Client: The binder covers a largely helical surface of a carrier domain-containing protein from a Bacillota bacterium, where aromatic and aliphatic side chains lie among charged ones.

The target is: MIQCHITEILHKKFGVSDKLLIARNWDEPLTGNLFRFSGVDLAYLFFELELVFEMRITSHYLDSYGFCSINSIAEIIRRCITYPQSC

The starting minibinder, 73 residues long, is: QLKEELEKFKKYYEEYKKKKEKEGKELAAGQSEKAFKKVINKLMKAIKEDPEEAKRILKAVKKLMAQSLKEQQ

How do they meet?

Consultant: Binder helix 1 touches target S38 and V40, helix 2 crosses target D41, Y44 and F47, and helix 3 covers target F46 and its neighbours. All structures and changes in binding here are predictions, not measurements.

Client: Binder S68, in helix 3, only grazes target T31, G39 and L42. Does S68D improve binding?

Consultant: No, predicted binding stays about the same. The aspartate rests against target S38 and G39 and hydrogen-bonds to the G39 backbone, but contacts elsewhere come and go, perhaps cancelling any benefit. Serine stays.

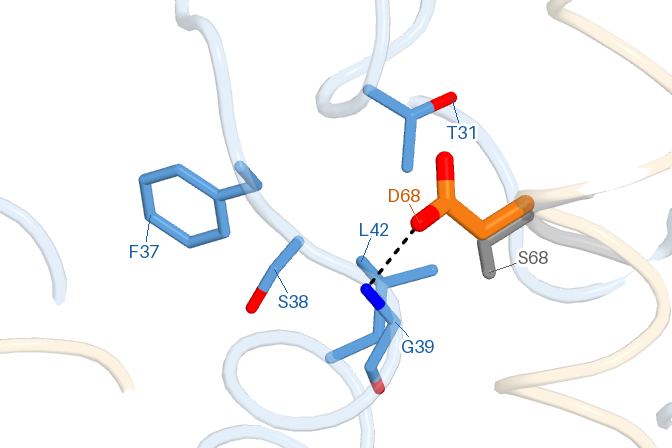
S68D near target T31, S38, G39 and L42, with the old side chain gray, the new one orange and target residues blue. Each close-up shows one of several predicted models, with close polar atoms joined by dashes; the text counts only contacts that most of the models share.

Client: Binder Q31, in helix 2, lies against target F14 and hydrogen-bonds to its backbone. Would Q31R be an upgrade?

Consultant: Yes, a predicted upgrade, and it carries forward. Arginine contacts target F14 and F37, bonds to the F35 and R36 backbones, and forms a salt bridge with D41. Its reach and positive charge probably suit this cluster of oxygen atoms.

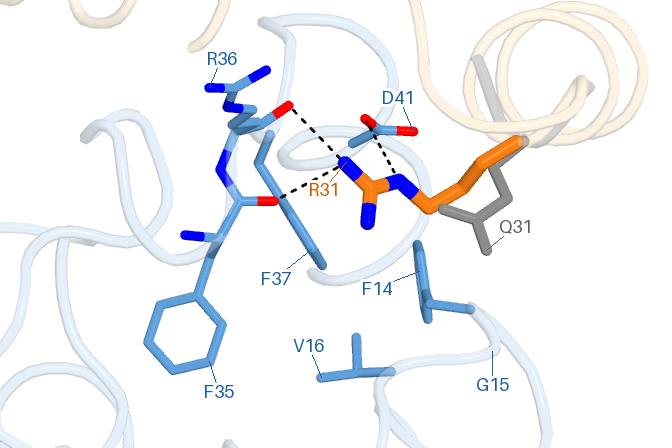
Q31R among target F14, F35, R36, F37 and D41.

Client: Binder A60, in helix 3, touches target F46. Is binding lower or higher after A60I?

Consultant: Higher, by prediction. Isoleucine reaches both target F46 and F47, probably burying more of their nonpolar rings. The best design so far now carries Q31R+A60I.

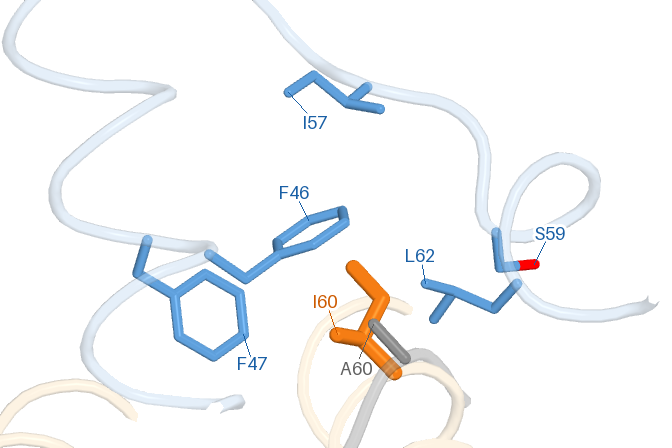
A60I beside target F46 and F47.

Client: With binder I60 against those two rings, does I60W strengthen binding?

Consultant: No, it is predicted to bind far worse, so isoleucine stays. Tryptophan keeps target F46 but leaves F47, spreading toward I57, T58, S59, L62 and F67. Binder L64 also loses target F46. Despite touching more, the bulky ring probably disrupts the fit.

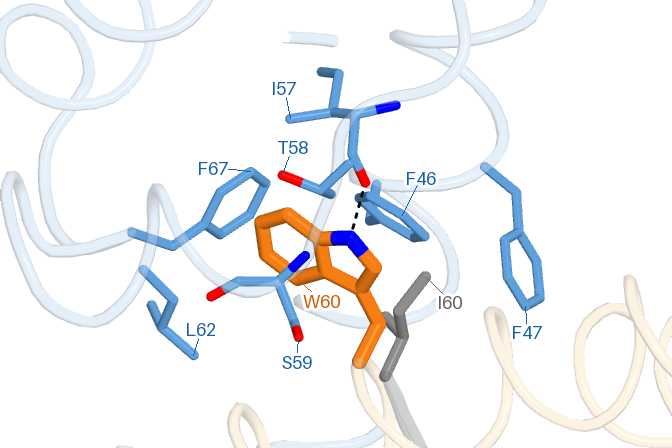
I60W with target F46, F47, I57, S59, L62 and F67.

Client: Binder Y13, in helix 1, sits against target V40. Suppose we swap in Y13R. Is that an upgrade?

Consultant: No, a predicted downgrade, and it is dropped. Arginine finds no stable contact, and binder M65 also loses target V40. Although binder Y12 picks up that valine, a charged side chain seems a poor substitute for the ring beside it.

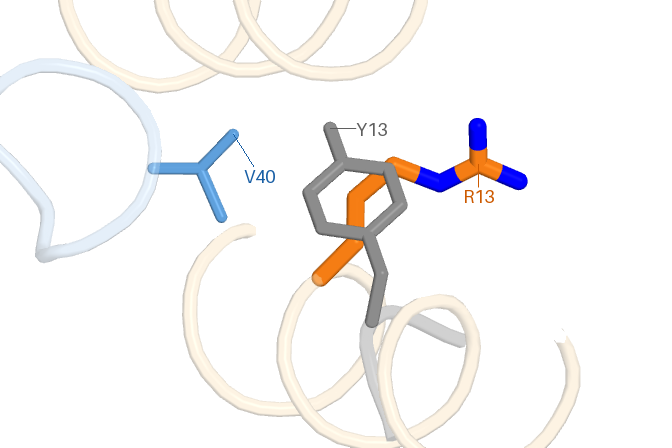
Y13R near target V40.

Client: Binder I57, in helix 3, leans on target F47. Is binding lower or higher with I57V?

Consultant: Neither; computed binding is essentially the same, and isoleucine remains. Valine still reaches the ring, so the extra carbon appears dispensable.

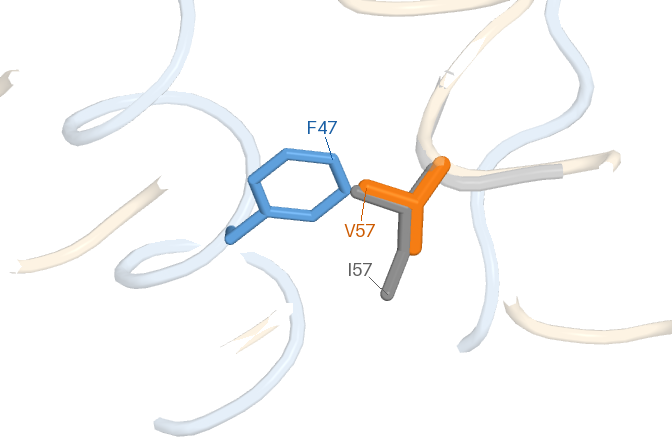
Binder I57V beside target F47.

Client: Binder Q67, in helix 3, touches target Y65 and bonds to the target F67 backbone. Does Q67R help?

Consultant: No, modelled binding hardly moves, so glutamine stays. Arginine loses the Y65 contact but keeps the backbone bond, which either side chain can apparently supply.

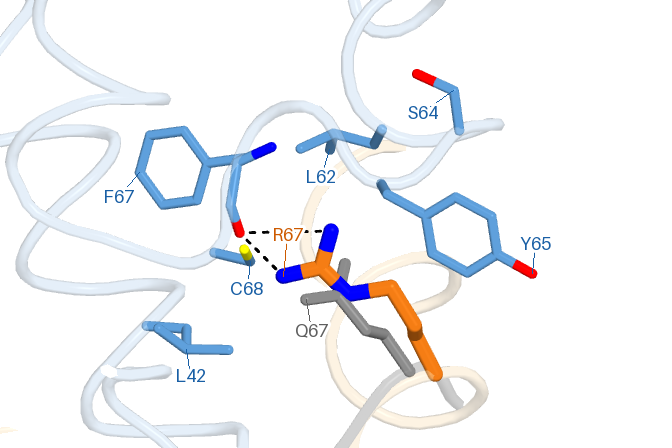
Q67R near target Y65 and F67.

Client: Binder A35, in helix 2, nestles against target V40, D41 and Y44. Would A35S be a step up?

Consultant: More of a wash in the prediction, and it is not kept. Serine adds a hydrogen bond to target D41, while binder R31 loses its salt bridge there, so one interaction may simply replace another.

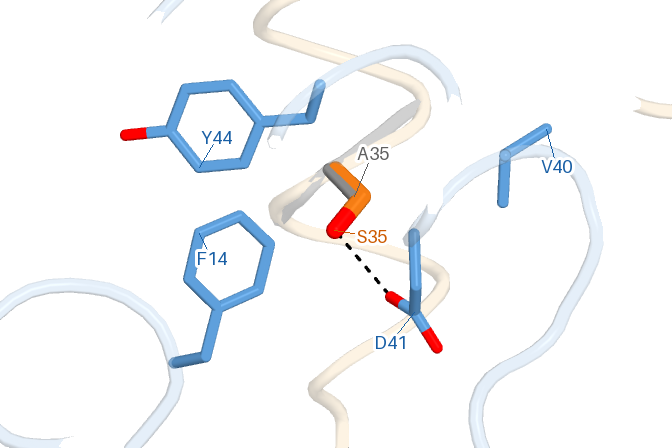
A35S among target F14, V40, D41 and Y44.

Client: Binder E71, near the end of helix 3, only brushes target T31 and Y65. Which way does E71N move binding?

Consultant: Neither way appreciably, as computed, so glutamate remains. Asparagine hydrogen-bonds to target T31, but a bond at the edge may be worth little more than one to water.

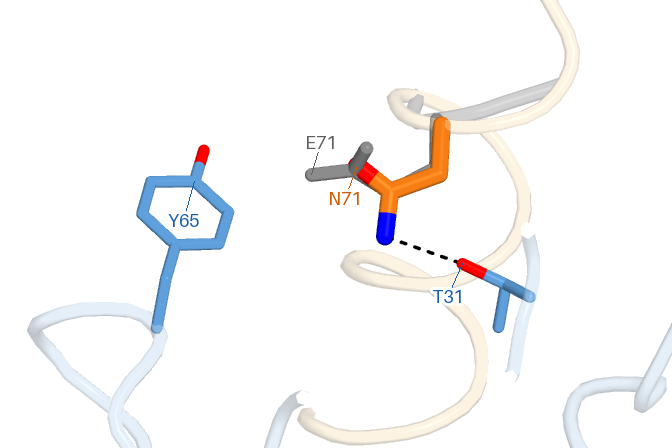
E71N near target T31 and Y65.

Client: Binder K38, in helix 2, lies against target Y44. Does K38P make it bind better?

Consultant: No, predicted binding is worse, and lysine stays. Proline still touches Y44, but binder Y13 loses target V40 and binder K34 loses its bond to the target K13 backbone. Proline lacks the backbone hydrogen a helix needs and probably distorts this one.

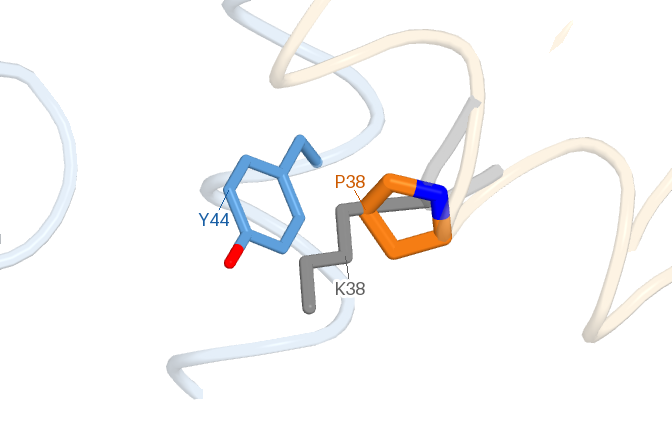
K38P beside target Y44.

Client: Binder E53, in helix 3, forms a salt bridge with target R56. Would E53R be an upgrade?

Consultant: No, a modelled downgrade, so it is set aside. The bridge disappears and arginine has no lasting partner. Replacing an attractive charge with a like charge is the likely cost.

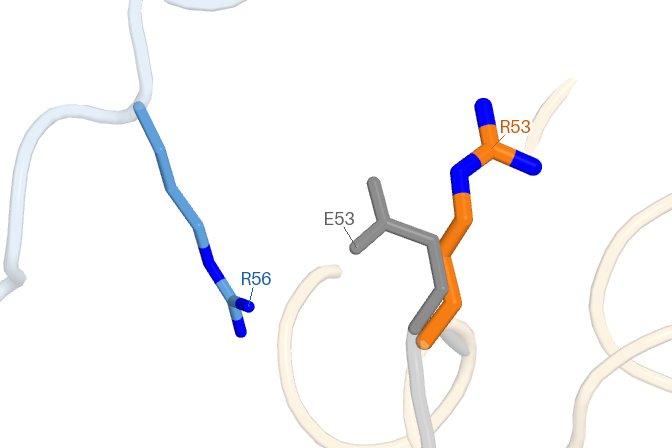
E53R near target R56.

Client: Binder K42, in helix 2, rests on target F47. Is binding lower or higher after K42R?

Consultant: It is predicted to be essentially the same, so lysine remains. Arginine covers the same ring, suggesting that either long, positive side chain serves.

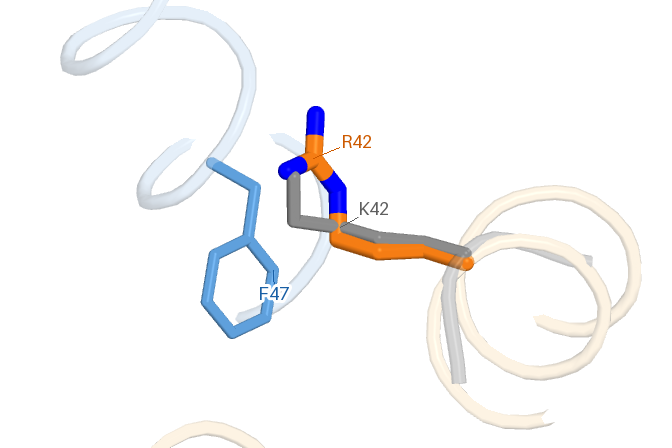
K42R beside target F47.

Client: Binder A28, in helix 2, scarcely reaches target R36. Does the A28S trial improve binding?

Consultant: No, expected binding stays about level, and alanine is retained. Serine makes no consistent contact, so this position probably contributes little with either residue.

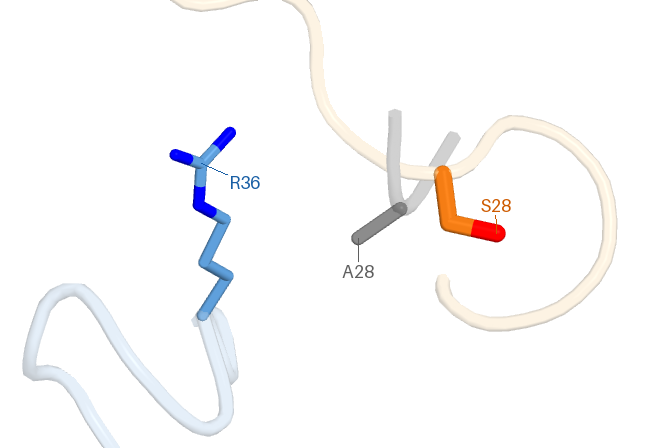
A28S near target R36.

Client: Binder I60 still contacts target F46 and F47. Suppose it becomes I60V. Is that an upgrade?

Consultant: No, a predicted wash, and isoleucine stays. Valine also touches both rings. Alanine and tryptophan each miss F47, which suggests that a medium, branched side chain fits this spot.

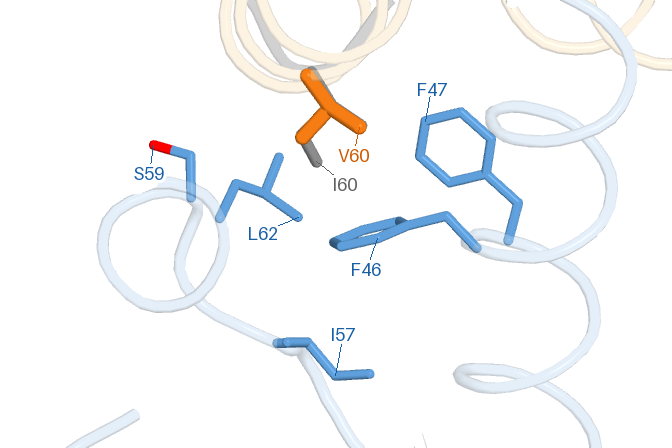
I60V beside target F46 and F47.

Client: Binder S32, in helix 2, hydrogen-bonds to target S38 and D41. Is binding lower or higher after S32A?

Consultant: Higher in the prediction, and the swap joins the best design so far. Alanine only skims target S38, V40 and D41, and binder R31 loses its salt bridge and its bond to target R36. Meanwhile, binder Y12 settles on target G39 and V40, bonding to the G39 backbone. Helix 1 may sit better, but similar Y12 contacts accompany Y13R, so the contacts do not fully explain the gain.

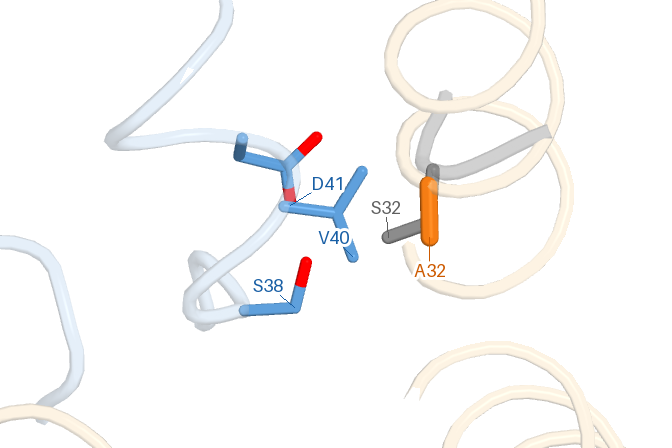
S32A near target S38, V40 and D41.

Client: Binder Y16, in helix 1, lies on target S38 and bonds to the target R36 backbone. Does Y16N help?

Consultant: No, computed binding falls, so tyrosine stays. Asparagine has no steady hold, and binder Y12 loses its contacts, although binder R31 regains its salt bridge. The shorter side chain probably cannot anchor helix 1.

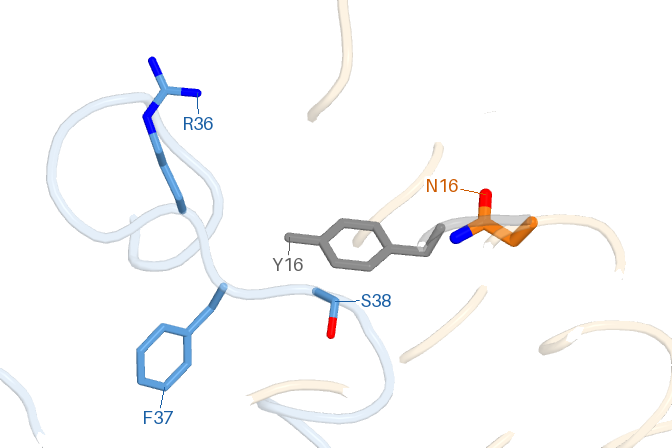
Y16N near target R36, F37 and S38.

Client: Binder A35 still touches target V40, D41 and Y44. With S32A in place, would A35S be an upgrade?

Consultant: No, again a predicted wash, and alanine remains. Serine bonds to target D41, this time with no losses elsewhere. The bond may only repay the cost of taking the hydroxyl out of water.

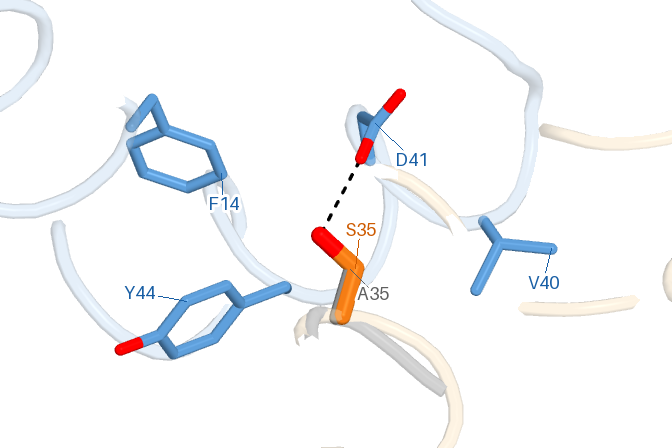
A35S with target F14, V40, D41 and Y44.

Client: Binder E71 now hydrogen-bonds to target T31. Is binding lower or higher after E71Q?

Consultant: Neither; modelled binding is much the same, so glutamate stays. Glutamine only brushes target P29, T31, Y65 and C68, again suggesting that the T31 bond matters little.

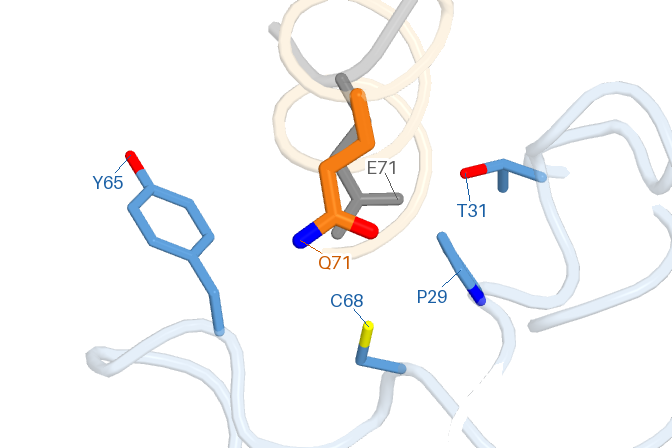
E71Q near target P29, T31, Y65 and C68.

Client: Which design is best overall?

Consultant: The one carrying Q31R+S32A+A60I. It is predicted to bind far better than the start, and its interface is modelled with confidence.

Its sequence is: QLKEELEKFKKYYEEYKKKKEKEGKELAAGRAEKAFKKVINKLMKAIKEDPEEAKRILKIVKKLMAQSLKEQQ

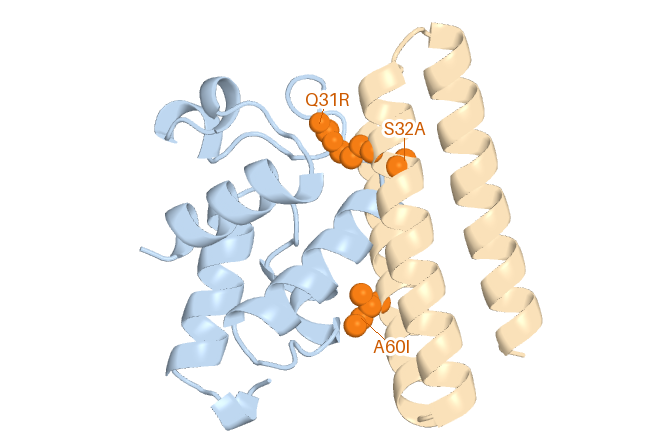
The final complex, with the target pale blue, the binder pale orange and the side chains of Q31R+S32A+A60I as orange spheres.

Client: What does this target want from a binder?

Consultant: The predictions favor nonpolar side chains sized to fit, notably isoleucine or valine at binder position 60 against target F46 and F47. Binder A35, V39, I57 and L64 extend that cover, though V39 and L64 are untested. Around it, they favor arginine at binder 31 near target F14 and D41, alanine over serine at 32, tyrosines at 13 and 16, and glutamate at 53 opposite target R56. Binder Y13 has no steady target contact in the final model, so its role there is less clear.

They disfavor tryptophan at binder 60, proline at 38, arginine at 13 or 53, and asparagine at 16. Extra hydrogen bonds from binder 35, 68 or 71 bring no clear predicted gain, so judge a swap by how the whole interface fits afterward.